# Side-chain substitutions in a nanobody against a bacterial VOC domain-containing protein

The target was a bacterial VOC domain-containing protein, possibly represented here by a single domain. Its site combined strands bearing aromatic and basic side chains with neighbouring loops and the C-terminal end of the sequence. All structures and binding effects described here were computed, not measured.

Target sequence: MIGYVMLGTKDLARGAKFYDAIAEELGAKRLMEDKQLIVWGKPGSKADFSLTYPWDQDPASVGNGTMVAIEAASKEQVDRIYEIAMANGASDEGAPGQRFETFYAGYFRDLDGNKLNVYYSSMSA

Starting nanobody (VHH) sequence: QLQLVESGGGLVQAGGSMRLSCAASRNFHSPFAGWHRQAPGKQRELVAKIFFGETAYADSVKGRFTISRDNTKNTVYLQMNSLKVEDTAVYYCAALDLMNGEVYWGQGTQVTVSS

In silico complex, binder last:
Amino acid sequence: MIGYVMLGTKDLARGAKFYDAIAEELGAKRLMEDKQLIVWGKPGSKADFSLTYPWDQDPASVGNGTMVAIEAASKEQVDRIYEIAMANGASDEGAPGQRFETFYAGYFRDLDGNKLNVYYSSMSA
Amino acid sequence: QLQLVESGGGLVQAGGSMRLSCAASRNFHSPFAGWHRQAPGKQRELVAKIFFGETAYADSVKGRFTISRDNTKNTVYLQMNSLKVEDTAVYYCAALDLMNGEVYWGQGTQVTVSS
Repeated sequence: MIGYVMLGTKDLARGAKFYDAIAEELGAKRLMEDKQLIVWGKPGSKADFSLTYPWDQDPASVGNGTMVAIEAASKEQVDRIYEIAMANGASDEGAPGQRFETFYAGYFRDLDGNKLNVYYSSMSA
Repeated sequence: QLQLVESGGGLVQAGGSMRLSCAASRNFHSPFAGWHRQAPGKQRELVAKIFFGETAYADSVKGRFTISRDNTKNTVYLQMNSLKVEDTAVYYCAALDLMNGEVYWGQGTQVTVSS
């Protein structure tokens, strides 16, 4: 359904290091980059993740009510991705834990304040 | 602050039916919602849930209970048929806020099944 997601950054090089670390755990890599944006994805994946300077050239801001959810393969991968995010400067928005009977998640913000979670759901089969 | 309020509980004879409702205090829709129950002296247990439009049930209630929702009314329902004395419990609704990761609980409604 979703072809790609794009989030804004105030510092593309700094933001790219953060998302490179997360992408490595997911088996993703940079697919395209230039001075304005970087795209990450997995071979065979249809949904790509992008970090960009805004088109209007104003400083990036966080869209109120926006969040990107990263699907993990296990509770253990939720923990690993959250730890990578925190080690690379993320702000905490809720440590990994069981949130509902079949939903395990951790929440954080990237270096630009964009909100994300990483989750595992046993009903996502 | 978001509040969940259960209704529809009460006394019913074994073999009977009852419908519980759970209303949110404001426009709040979560793809993750469910019903739990706690019988006297026992731990709270999951009864039924909706996750992203899919439903699941505890084995003890499969075929007898149905969870559904009406998003236009911010309401989740539990239809309980073929009730047994062992279904006697306080029933709680719960919903997960996917944005902040918090689970909201109602105060519970008593269901008593008499033989």

Residues are numbered sequentially along each chain, without an antibody numbering scheme.

In the starting model, binder F32, H36, L96, L98 and V103 gathered around target R99, F100 and F103. Binder L46 met target E101, binder K49 and F51 lay against target M123, and binder M99 rested on target G65 and M67. Each mutant was made from, and compared with, the best design so far, called the baseline.

## F51L and A94R

F51L with A94R gave a predicted loss. Binder F51 had rested on target M123, while binder A94 had only grazed target F100. The mutant could not be placed reliably, so removal of the ring and addition of a long, charged side chain both remained possible causes.

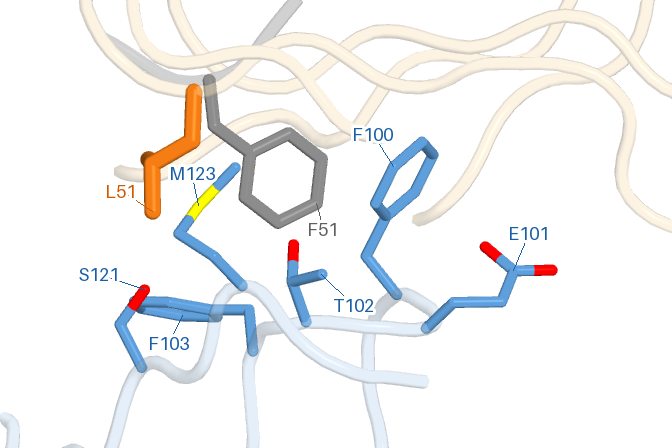
Binder F51L near target F100, F103 and M123, with the old side chain gray, the new one orange and target residues blue. The close-ups each come from a single predicted structure, whose polar contacts are dashed; the text follows the consensus of the predictions, so the two can differ.

## F51Q and Y57M

F51Q with Y57M was predicted to be beneficial, and the mutant became the baseline. In CDR2, binder Q51 kept the packing against target M123 and added hydrogen bonds, unavailable to a phenyl ring, to target T102, S121 and the S122 backbone. Target M123 also gained a backbone hydrogen bond from binder K49 and packing from binder E54. This polar network plausibly helped, although Y57M may have contributed despite making no lasting contact.

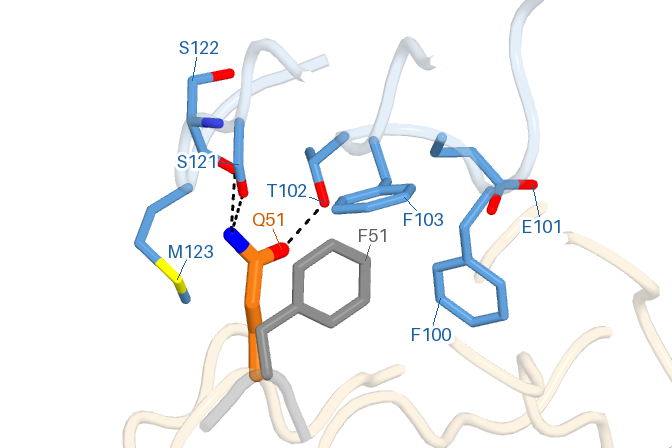
Binder F51Q with target T102, S121, S122 and M123.

## Q51G and N100L

A large predicted loss followed Q51G and N100L. Glycine removed the amide that had bonded to target T102, S121 and S122, while leucine replaced a CDR3 asparagine at the fringe of target Y107 and K115. No dependable complex emerged to show which mattered.

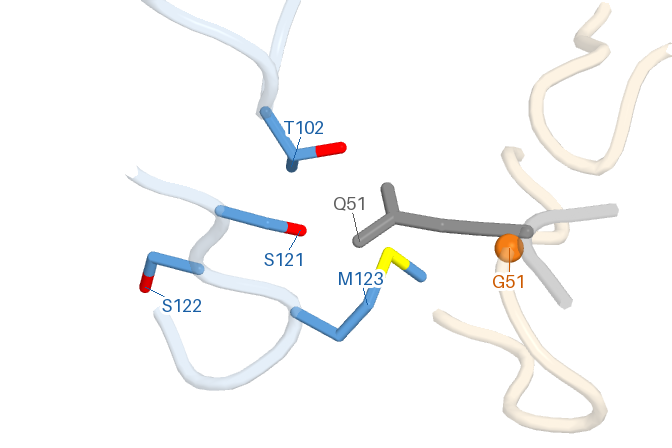
Binder Q51G beside target T102, S121, S122 and M123.

## A94F and M99L

A94F and M99L together were predicted to be deleterious. Binder F94 and F32 now packed against target F100, but binder L96 lost that contact, suggesting crowding. Binder L99 kept target M67 and its own backbone bond to target K115, yet no longer reached target G65. Binder L46 also parted from target E101, and binder V103 from target R99.

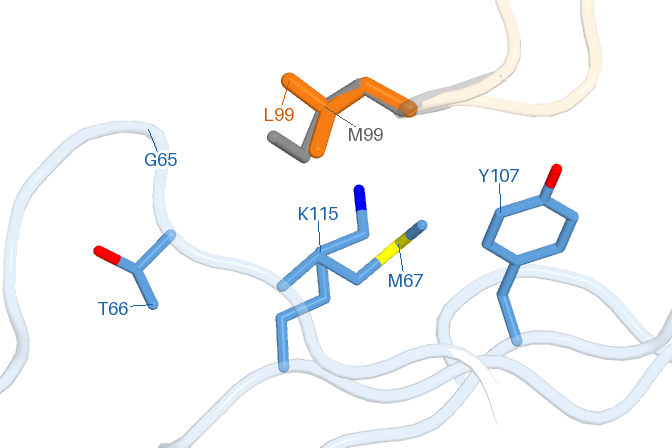
Binder M99L among target G65, M67, Y107 and K115.

## Q51L and G101Q

Combining Q51L with G101Q brought a large predicted loss. Leucine could not reproduce the side-chain hydrogen bonds of binder Q51, and glutamine may have strained CDR3 where the backbone of binder G101 had bonded to target Y107. The new geometry was too uncertain to check either idea.

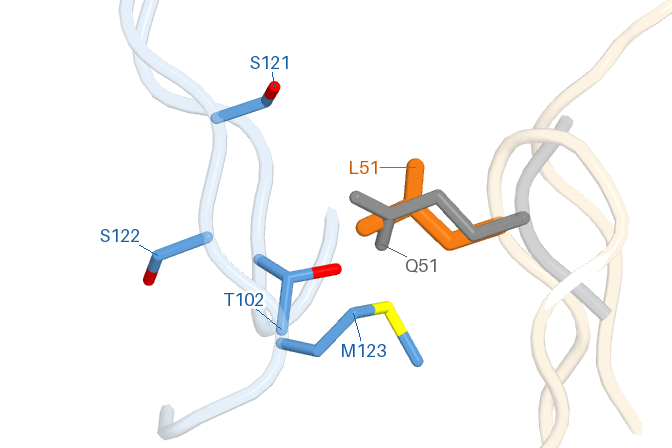
Binder Q51L near target T102, S121, S122 and M123.

## E54T and L96W

The mutant carrying E54T and L96W showed a large predicted loss. Binder E54 had leaned on target M123, and binder L96 had nestled among target R99, F100 and F103. Tryptophan was perhaps too bulky for that space, though no credible arrangement was obtained.

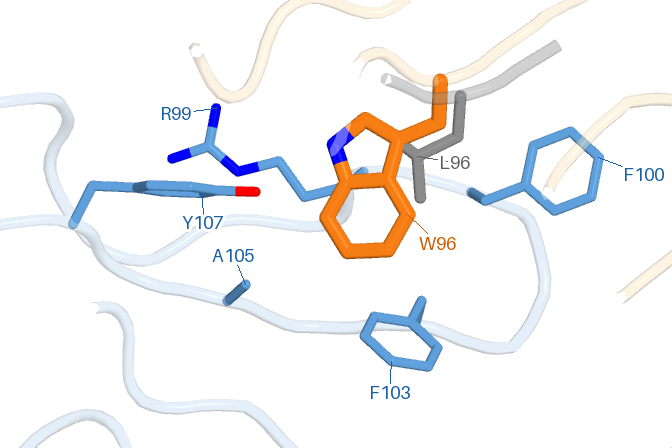
Binder L96W with target R99, F100, F103 and Y107.

## L98F and N100F

L98F with N100F was predicted to be strongly deleterious. Binder L98 had touched target F103 and bonded through its backbone to target Y107, which binder N100 also brushed. The added rings may have disturbed this stretch of CDR3, but the new contacts remained unresolved.

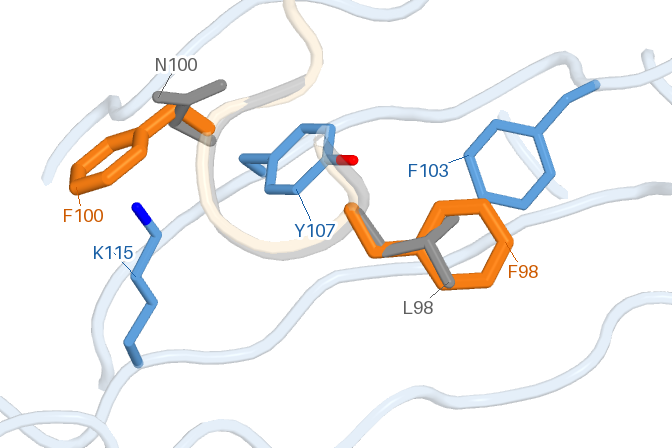
Binder L98F and N100F beside target F103, Y107 and K115.

## A56V and G101E

A56V and G101E produced a large predicted loss, with no trustworthy placement. Binder A56 had only skimmed target M123, whereas the backbone of binder G101 had bonded to target Y107. Glycine permits conformations that other residues resist, so glutamate may have reshaped the loop.

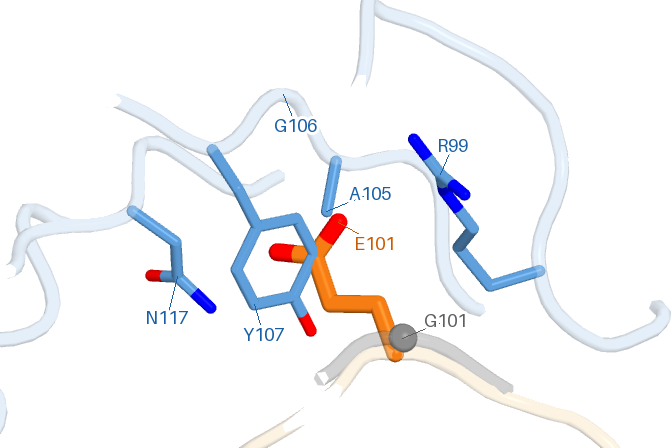
Binder G101E, laid onto the earlier design's pose, near target R99, Y107 and N117.

## A94R and D97N

A94R paired with D97N was predicted to be strongly deleterious. Binder A94 had made only glancing contact with target F100, as had binder D97 with target Y107. Such light contacts did not explain the result, and the mutant's position was uncertain.

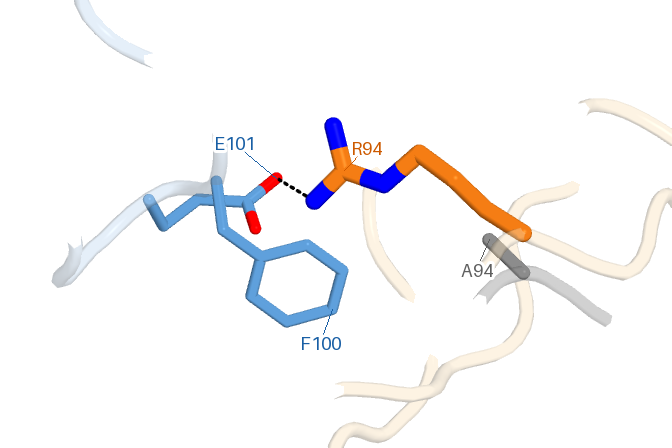
Binder A94R near target F100 and E101.

## N100D and G101E

For N100D with G101E, the predicted loss was large. The substitutions put acidic groups into a segment that had lain by target Y107 and K115, and no convincing complex resulted. Any attraction to that lysine was apparently outweighed, perhaps by the cost of replacing glycine.

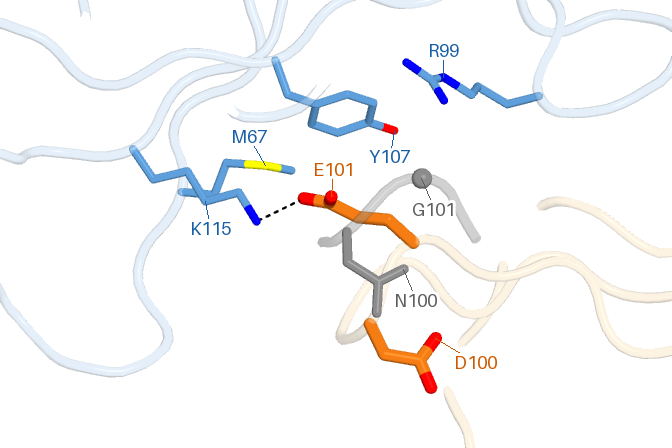
Binder G101E and N100D with target R99, Y107 and K115.

## F32L and K49V

F32L with K49V yielded a predicted gain, and both were carried forward. Binder L32, in CDR1, kept target F103, and binder V49 kept target M123. Both now also packed against target F100, as did binder A94. The hydrogen bonds from binder K49 to target T102 and M123 disappeared, along with the bond from binder Q51 to target S122 and the packing of binder E54 on target M123. Fuller nonpolar enclosure of target F100 seemingly outweighed these costs, although neither substitution was tested alone.

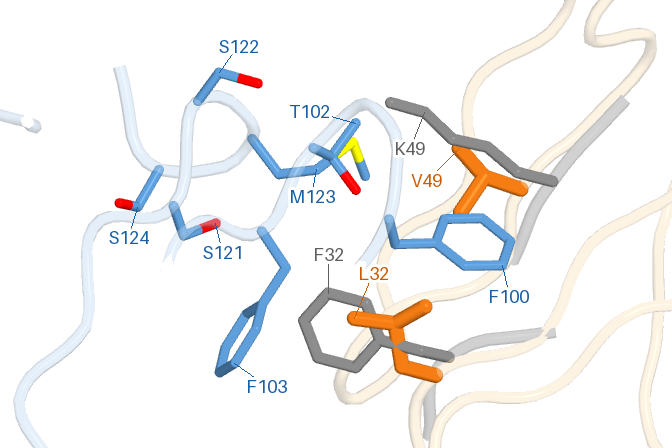
Binder K49V and F32L among target F100, T102, F103 and M123.

## V49G and F52I

V49G and F52I led to a large predicted loss. Glycine removed the side chain that had bridged target F100 and M123, possibly leaving a cavity. Binder F52 had made no persistent contact, but without a reliable model its replacement could not be ruled out as a cause.

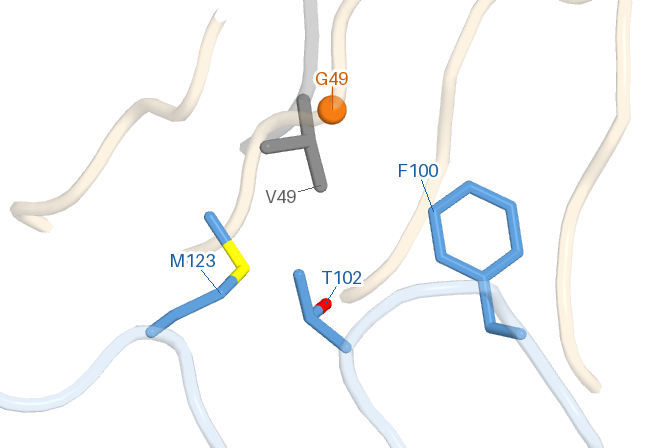
Binder V49G beside target F100, T102 and M123.

## G34D and T55N

G34D with T55N was predicted to be deleterious. Binder D34, in CDR1, pressed against target F100, while framework residue H36 lost its packing on target F100 and E101 and its hydrogen bond to the latter. A carboxylate was probably a poor neighbour for the nonpolar ring. Binder position 55 still only grazed target M123.

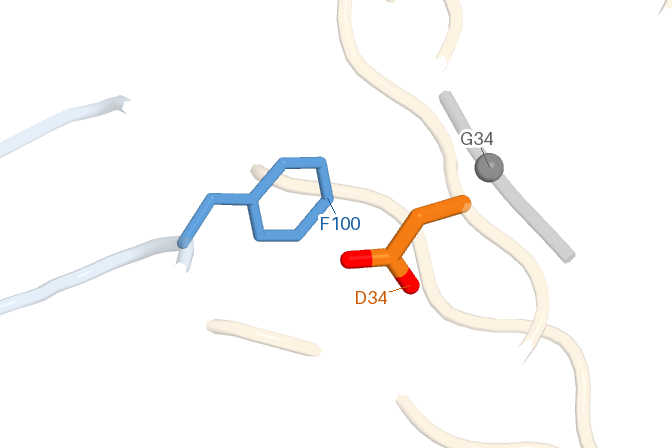
Binder G34D next to target F100.

## V49I and V103A

V49I with V103A was predicted to be neutral, so the baseline stood. Binder I49 kept target F100 and exchanged target M123 for E101 and T102. The shorter binder A103 largely withdrew from target F100, and binder H36 lost its hold on target F100 and E101. The new and lost contacts may have roughly cancelled.

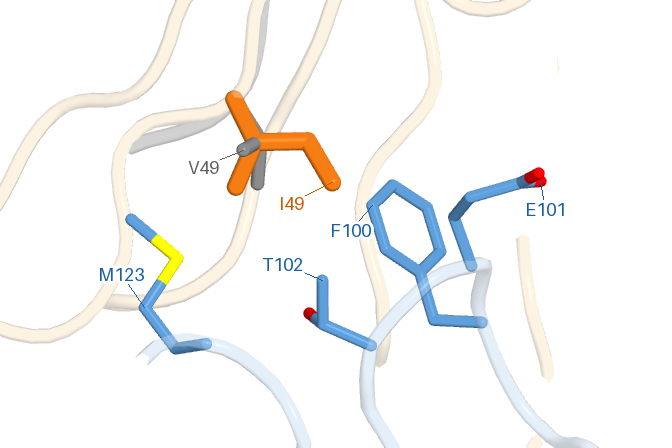
Binder V49I with target F100, E101, T102 and M123.

## F28Y and Q51F

A predicted gain came from F28Y with Q51F, making this mutant the baseline. Binder position 51 gave up hydrogen bonds to target T102 and S121 and laid its ring against target F103, S121 and M123. In the starting design, the same ring had packed only on target M123, so the smaller binder L32 and V49 may have allowed a better fit. Binder position 28 had no stable contact before or after, but an indirect contribution remained possible.

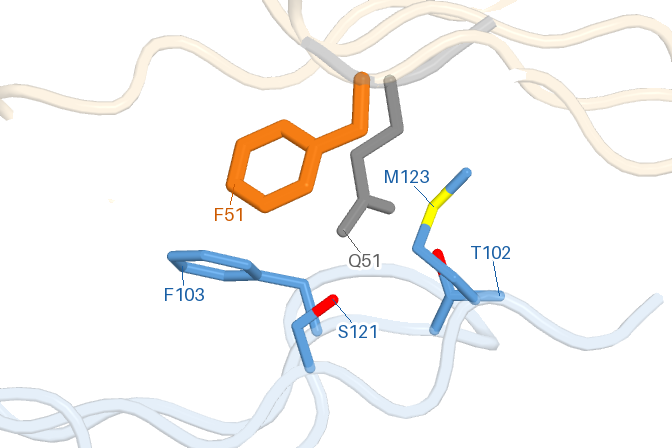
Binder Q51F among target T102, F103, S121 and M123.

## E54Y and L98K

E54Y and L98K were together predicted to be strongly deleterious. Binder E54 had by then only brushed target M123, whereas binder L98 had covered target F103. A charged lysine plausibly suited that nonpolar contact poorly, though the mutant could not be positioned with confidence.

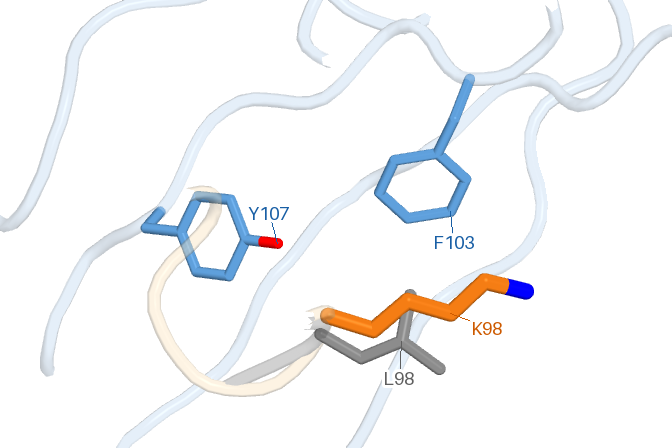
Binder L98K near target F103 and Y107.

## E54Y and A94N

E54Y with A94N caused a large predicted loss. Binder Y54 stayed at the margin of target M123. Binder N94 still met target F100, but binder H36 lost its packing there and its packing and hydrogen bond with target E101. A larger side chain at binder position 94 may have unsettled this cluster.

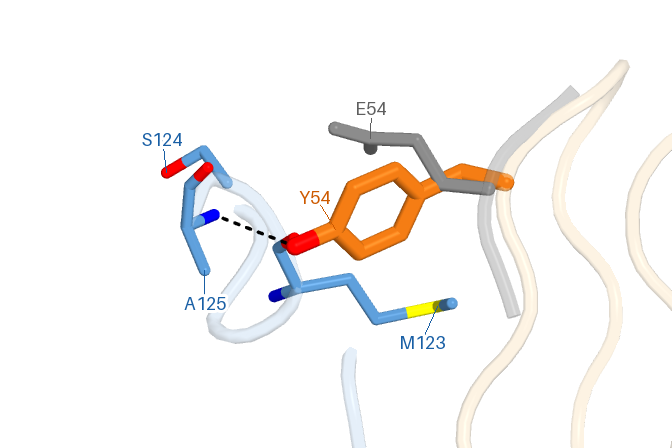
Binder E54Y beside target M123, S124 and A125.

## L32T and L98I

L32T with L98I was predicted to be strongly deleterious. Binder T32 retained target F100, and binder I98 retained its backbone bond to target Y107, but both lost target F103. Binder V49 also slipped from target M123. Side chains that branch next to the backbone apparently lacked the reach of leucine here.

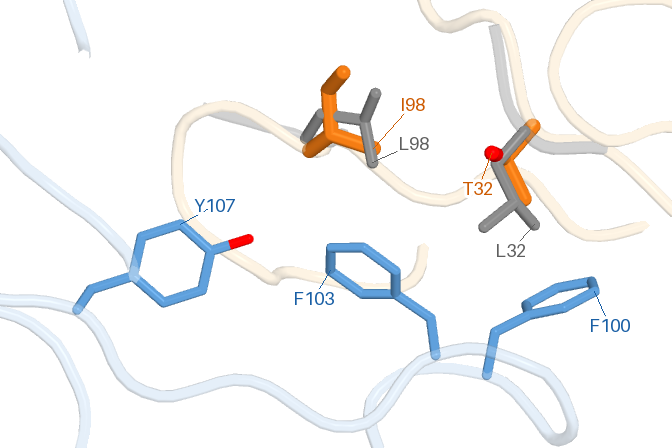
Binder L98I and L32T with target F100, F103 and Y107.

## The design carrying F28Y, F32L, K49V and Y57M

The best design overall carried F28Y, F32L, K49V and Y57M, with binder position 51 restored to phenylalanine. It represented a large predicted gain over the start, and its interface was modelled with moderate confidence.

Final sequence: QLQLVESGGGLVQAGGSMRLSCAASRNYHSPLAGWHRQAPGKQRELVAVIFFGETAMADSVKGRFTISRDNTKNTVYLQMNSLKVEDTAVYYCAALDLMNGEVYWGQGTQVTVSS

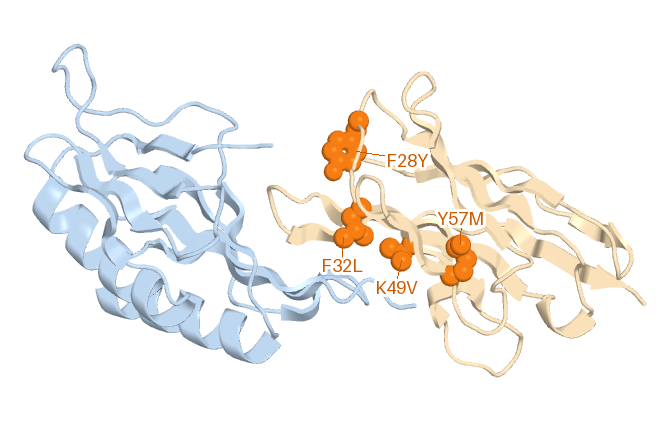
The final complex, with the target pale blue, the binder pale orange and side chains differing from the start as orange spheres.

## What the predictions favored

The predictions favored a close nonpolar fit around target F100 and F103, extending to M123. The binder supplied it with leucines at 32, 96 and 98, valines at 49 and 103, and small residues at 34 and 94. Binder position 51 could serve through glutamine's hydrogen bonds or phenylalanine's packing, with the preference apparently depending on its neighbours.

Around that core, the favored design kept binder H36 and L46 against target E101, and binder M99 against target G65 and M67. The CDR3 backbone bonded to target Y107 through binder L98 and G101, and to target K115 through binder M99.

The predictions argued against enlarging binder A94 or L96, adding charge at binder position 34, replacing binder L98, N100 or G101, or cutting binder positions 49 and 51 down to glycine. Because the substitutions came in pairs, each of these single-position preferences remained an inference.